The target is a peptide maturation system acyl carrier-related protein from Clostridium.

Target sequence: MKDKKIIREKLLDILSNKYKRNIDKKENIWDLNLLGKAIRMEPSDLLCFFFDIEKQFNITISEEDIVKGKIKTVNTITEVIYKQCI

Starting nanobody, numbered sequentially along the chain: QVQLVESVGGLVQPGDSLRLSCAASGPEELLNRLAWFRQVPGKEREFVSHIYSVGITKYADSVEGRFTISRDSAKRTVYLQMNTLAPEDTAAYYCAALRKRTGNSSFLERVDSWGQGTLVTVSS

The predicted pose of the binder on its target:
Amino acid sequence: MKDKKIIREKLLDILSNKYKRNIDKKENIWDLNLLGKAIRMEPSDLLCFFFDIEKQFNITISEEDIVKGKIKTVNTITEVIYKQCI
Amino acid sequence: QVQLVESVGGLVQPGDSLRLSCAASGPEELLNRLAWFRQVPGKEREFVSHIYSVGITKYADSVEGRFTISRDSAKRTVYLQMNTLAPEDTAAYYCAALRKRTGNSSFLERVDSWGQGTLVTVSS
Repeated sequence: MKDKKIIREKLLDILSNKYKRNIDKKENIWDLNLLGKAIRMEPSDLLCFFFDIEKQFNITISEEDIVKGKIKTVNTITEVIYKQCI
Repeated sequence: QVQLVESVGGLVQPGDSLRLSCAASGPEELLNRLAWFRQVPGKEREFVSHIYSVGITKYADSVEGRFTISRDSAKRTVYLQMNTLAPEDTAAYYCAALRKRTGNSSFLERVDSWGQGTLVTVSS
């Protein structure tokens, strides 16, 4: 729980500072699709965000997690990152 | 190349505490994942604890709650605080730098670099 909170906070900082998406005020939208109507990231932004995650967390996101659509919401991305950090 | 230098271990009594340190040097991208392992003579090296640079930690079941891994990024030093030591904790302790996880690799399979090791003896 504490470790996933650390990951989520860093993830939200990236979204706010680089992608100008301030979603830390509404926890209920952390399960919403980043490309969806509430958050409205462009596909190109999501691709850049994916590489930012790999770089800033120094991880390699598995092909399985990509193919299974896990790079979709703040919460699913947090789980993916956590798996690669342990 | 990553270089890892452990502090001097020691001889302690059951119930005592001891703190190990490991000075790490090398390219920063290779120092994100630091770990402690231990080896009892005649046995394989076993995972003790791991810390990832953002503060995420993992412990072997046998030491969780008693041992704490931490790091000082400014000094590039990782620490292992060992509390409530018991004779079964007697071992050579090794600092290690780990590669990124690929697939379901174990901590041991991911070791890129080892320190020389330091002996911790808990009297029986």

All structures and binding effects described here were predicted by computation, not measured in a laboratory.

The first mutant was V54I, in the binder's CDR2, where valine lay against the target's K10. The change was predicted to be neutral and was not kept. Isoleucine touched the target's F57 instead, apparently trading one nonpolar contact for another of similar worth.

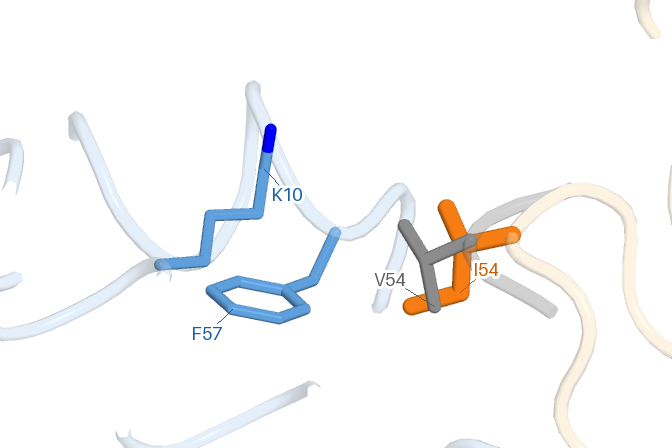
V54I with target K10 and F57, showing the old side chain in gray, the new one in orange and target residues in blue. Here and below, any dashes link polar atoms that lie close in one sampled model; the text counts only contacts that most of the models share.

Y52F removed the hydroxyl from a CDR2 tyrosine that hydrogen-bonded to the backbone of target F57 and N58 and rested on F57 and C85. Predicted affinity was lower. The model could not place this mutant reliably, perhaps because a wholly nonpolar ring was a poor neighbor for those backbone groups.

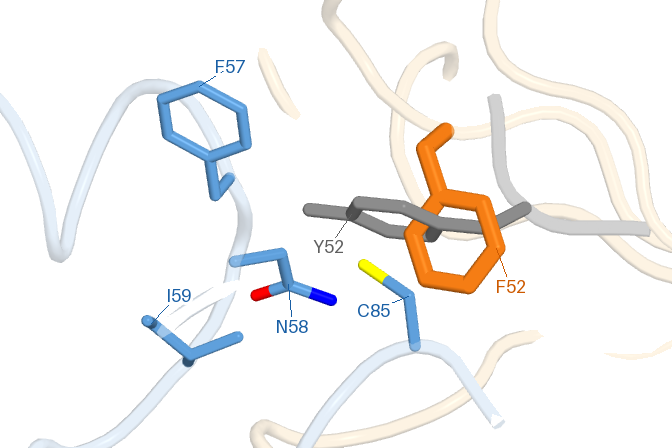
Y52F beside target F57, N58, I59 and C85.

I56V shortened a CDR2 side chain that contacted target D3, I7 and C85. Predicted affinity hardly moved, and isoleucine stayed. Valine kept all three contacts and added target Y82, while binder V54 lost touch with target K10. Either branched hydrophobic residue seemed to suit this patch.

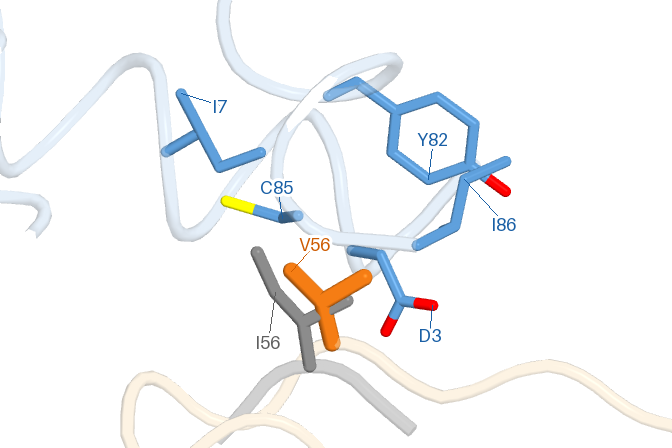
I56V among target D3, I7, Y82, C85 and I86.

In CDR1, R33G removed an arginine that hydrogen-bonded to the backbone of target N58. By the model, the mutant was less likely to bind. No dependable pose emerged. Glycine has no side chain to make that bond, and it may also have loosened the loop.

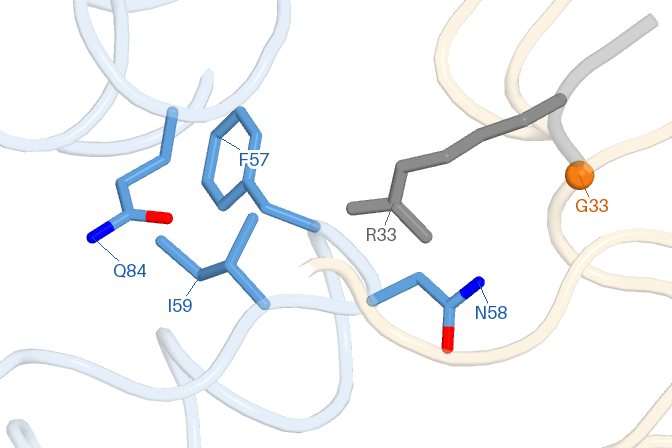
R33G with target F57, N58, I59 and Q84.

G55D put an acid in place of a CDR2 glycine that only grazed target D3 and I6. It was predicted to be deleterious, and its placement on the target was uncertain. Repulsion from target D3 was one possible cause, and strain in a turn that needed glycine's flexibility was another.

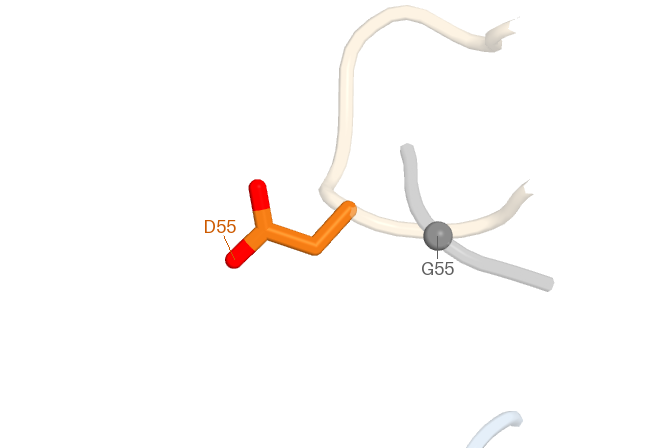
G55D, with no target residue near enough to be drawn.

F107Y added a hydroxyl to the CDR3 ring that leaned on target I86. Predicted affinity rose, and this mutant became the working design. Tyrosine retained the contact, and binder H50 and K58 now reached I86 too. The gain may have come from a closer fit around that residue, since the hydroxyl showed no bond to the target at this stage.

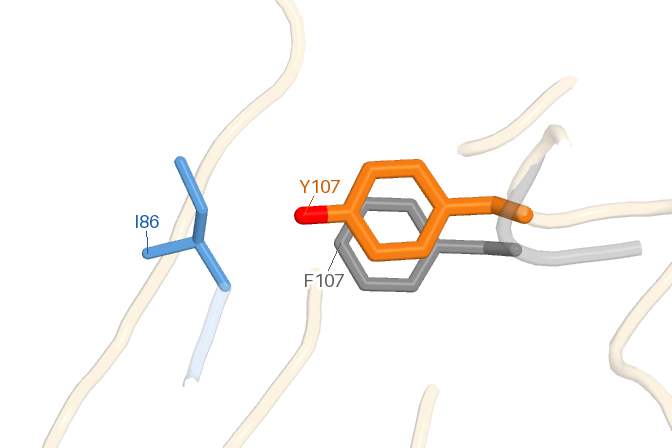
F107Y next to target I86.

R110D reversed the charge of a CDR3 arginine that hydrogen-bonded to the backbone of target I86. The model rated it less likely to bind than the working design and found no convincing pose. I86 ends the modelled chain, so an aspartate may have been repelled by a terminal carboxylate that suited arginine.

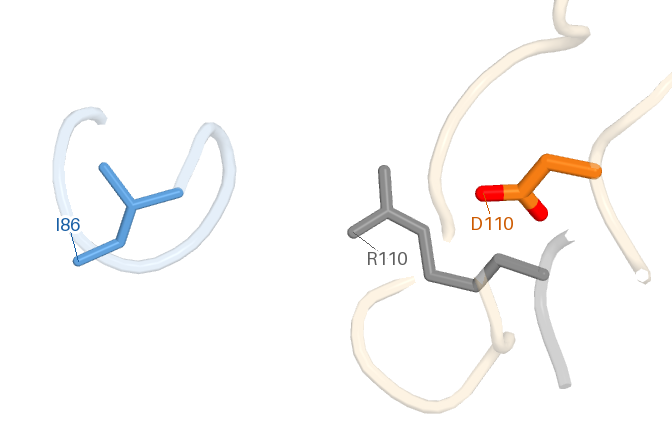
R110D and target I86.

Y52F was then made in the working design, where the tyrosine bonded to the backbone of target F57 and touched F57 and C85. The change was predicted to be strongly deleterious. Again the complex was poorly defined, suggesting that the added contacts around target I86 could not offset a bare phenyl ring here.

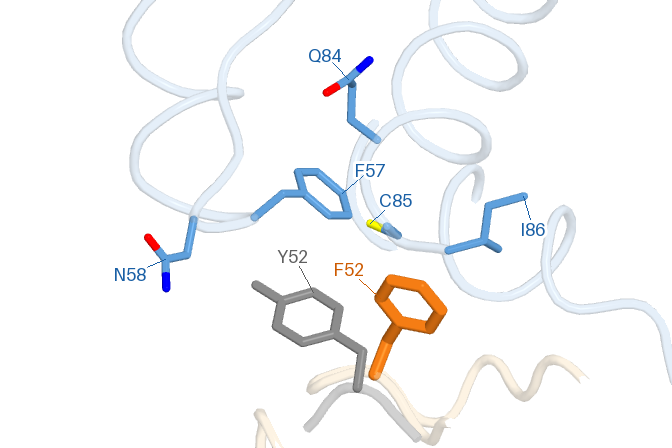
Y52F laid onto the earlier design's pose, with target F57, N58, Q84, C85 and I86.

N32D altered a CDR1 asparagine that by now only brushed target N58. Predicted affinity was essentially unchanged, so it was not adopted. Aspartate did form a hydrogen bond to N58, but the cost of taking water away from a charged group may have cancelled the benefit.

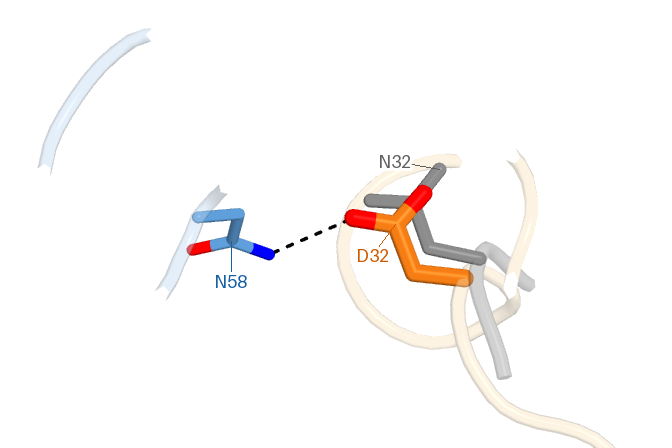
N32D near target N58.

Y107P replaced the binder's tyrosine resting on target I86 with proline. This was predicted to be neutral, and tyrosine was retained. Proline made no lasting contact with the target, and binder R110 lost its bond to the I86 backbone. The contacts did not explain why these losses cost so little, but neither interaction appeared essential.

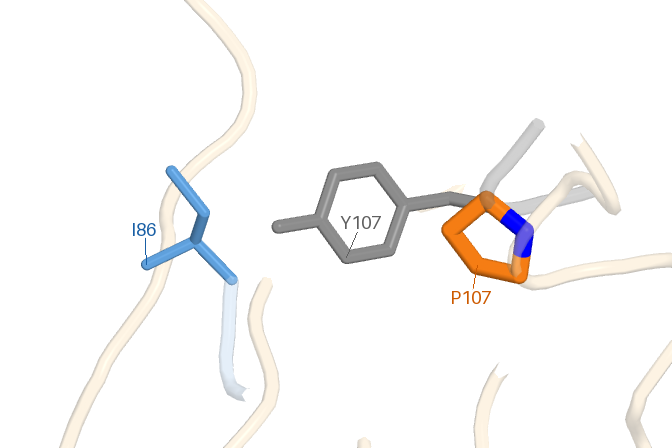
Y107P alongside target I86.

V54I was revisited with F107Y in place, the binder's valine still lying against target K10. This time it was predicted to be beneficial, and the working design became F107Y+V54I. Isoleucine again shifted to target F57, a plausible partner for a larger hydrophobic group. Because the same switch had been neutral earlier, its value seemed to depend on the rest of the interface.

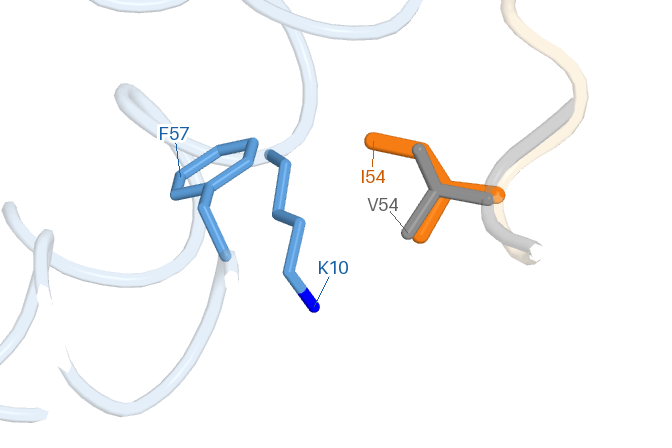
V54I with target K10 and F57.

Y52F was applied to this design, in which the tyrosine bonded to the backbone of target F57 and contacted C85. Predicted affinity fell sharply, and there was no trustworthy pose. The same change had now been unfavorable in three backgrounds, which pointed to a poor tolerance for a large, purely nonpolar side chain here.

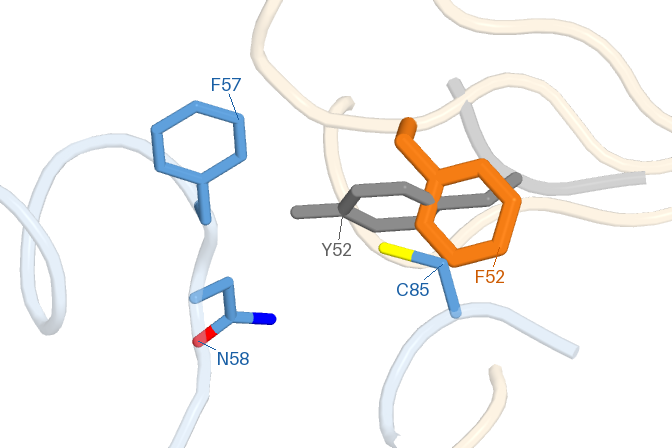
Y52F beside target F57, N58 and C85.

R101T shortened the CDR3 arginine that hydrogen-bonded to the backbone of target K83. The mutant was less likely to bind, by the model. Threonine rested on target Q84, and binder K100 gained contact with target N58, but the K83 bond was gone. Arginine's reach and positive charge probably suited the end of this helix, where backbone carbonyls are left exposed.

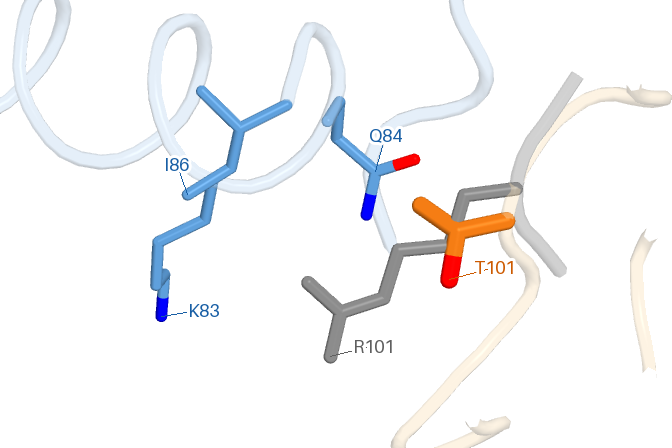
R101T with target K83, Q84 and I86.

Y107H offered a smaller, more polar ring in place of the tyrosine on target I86. It made no appreciable difference to predicted affinity and was set aside. Histidine only skimmed I86, while binder K100 picked up target N58. Together with the proline result, this suggested that close contact from position 107 was dispensable.

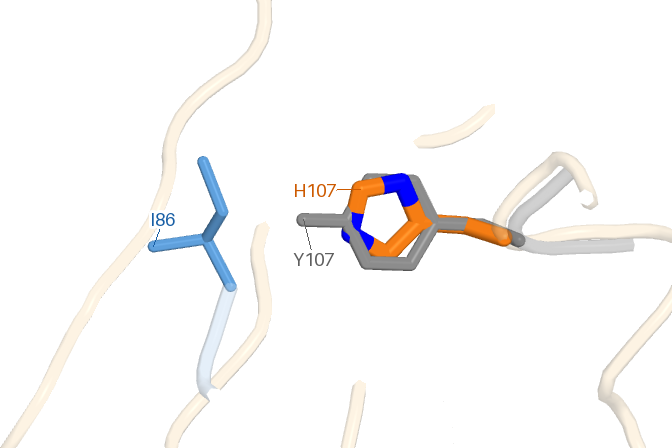
Y107H next to target I86.

Y52N swapped the tyrosine that bonded to the backbone of target F57 and touched C85 for a small amide. Predicted affinity was much higher, and the working design became F107Y+V54I+Y52N. Asparagine itself made only faint contact with C85, and the new interactions arose elsewhere. Binder R33 gained a further hydrogen bond to target N58, binder K100 settled against N58, and the backbone of binder R101 bonded to target Q84. Removing the ring may have let CDR1 and CDR3 approach more closely. Tyrosine's bond was thus not indispensable, and a likelier reading was that phenylalanine had kept the bulk while losing the polarity that compensated for it.

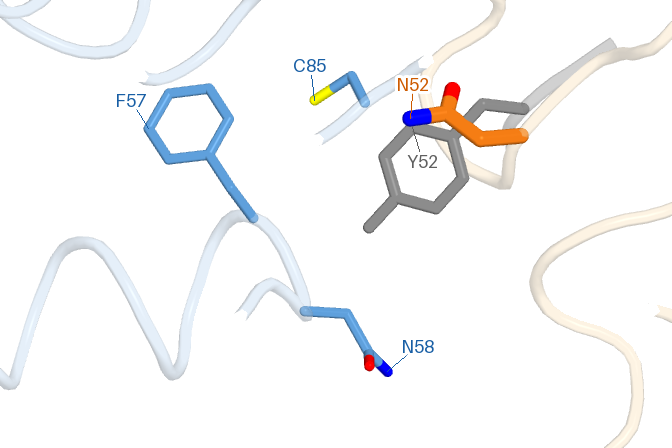
Y52N beside target F57, N58 and C85.

N32H placed a ring at the CDR1 position where asparagine lightly touched target N58. The model judged it about as likely to bind as the working design, which stayed as it was. Histidine both hydrogen-bonded to N58 and lay against it. As with aspartate, the extra contact brought no evident reward, perhaps because water could serve N58 equally well.

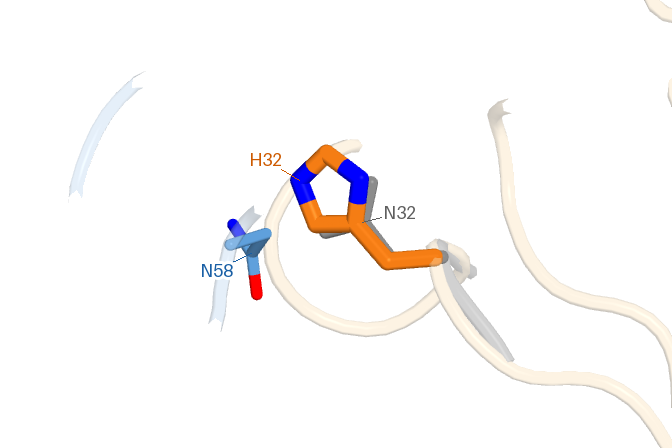
N32H near target N58.

H50K replaced a CDR2 histidine that contacted target I86. The change was predicted to be neutral and was not carried forward. Lysine kept that contact and bonded to the backbone of target C85. However, binder K58 left I86, and binder R101 exchanged its backbone bond to target Q84 for simple contact, so gains and losses probably balanced.

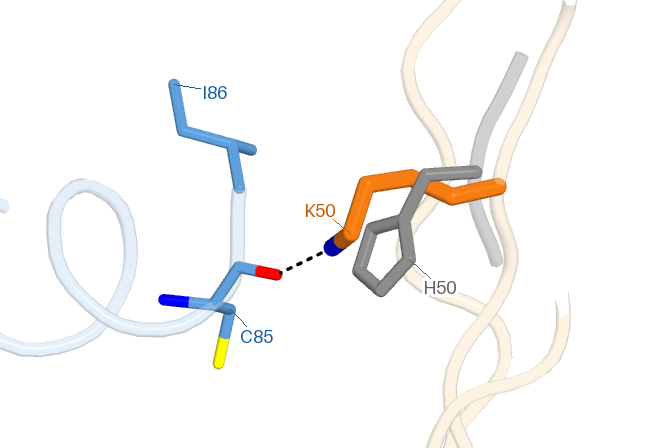
H50K with target C85 and I86.

The best design overall was Y52N+V54I+F107Y. Its predicted affinity was far higher than that of the starting nanobody, and its interface was modelled with confidence.

Final sequence: QVQLVESVGGLVQPGDSLRLSCAASGPEELLNRLAWFRQVPGKEREFVSHINSIGITKYADSVEGRFTISRDSAKRTVYLQMNTLAPEDTAAYYCAALRKRTGNSSYLERVDSWGQGTLVTVSS

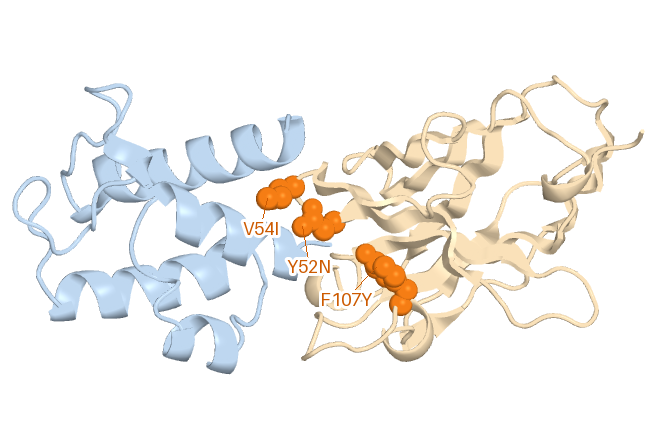
The whole final complex, with the target in pale blue, the binder in pale orange and side chains that differ from the start as orange spheres.

The predictions favored a binder that combined hydrogen bonds to the target's backbone with compact hydrophobic contacts. Binder R33, R101 and R110 bonded to the backbone of target N58, K83 and I86, respectively, and each replacement tried for these arginines lowered predicted affinity. Binder I54 covered target F57, while binder I56 lay on target D3, I7, Y82 and C85, a patch that had also accepted valine. Binder H50, K58 and Y107 surrounded target I86, with Y107 also bonding to its backbone in the final model. Binder K100 on target N58 and I59, and a bond from the backbone of binder T57 to target D3, supported the interface but were never varied.

On the binder, the model preferred long, positively charged donors at 33, 101 and 110, branched hydrophobic residues at 54 and 56, and above all a small polar side chain, asparagine, at 52. Tyrosine was favored over phenylalanine at 107, although histidine and proline did about as well as tyrosine, and positions 32 and 50 tolerated the alternatives tried. The predictions argued against phenylalanine at 52, aspartate at 55 or 110, and shortening the arginines at 33 and 101.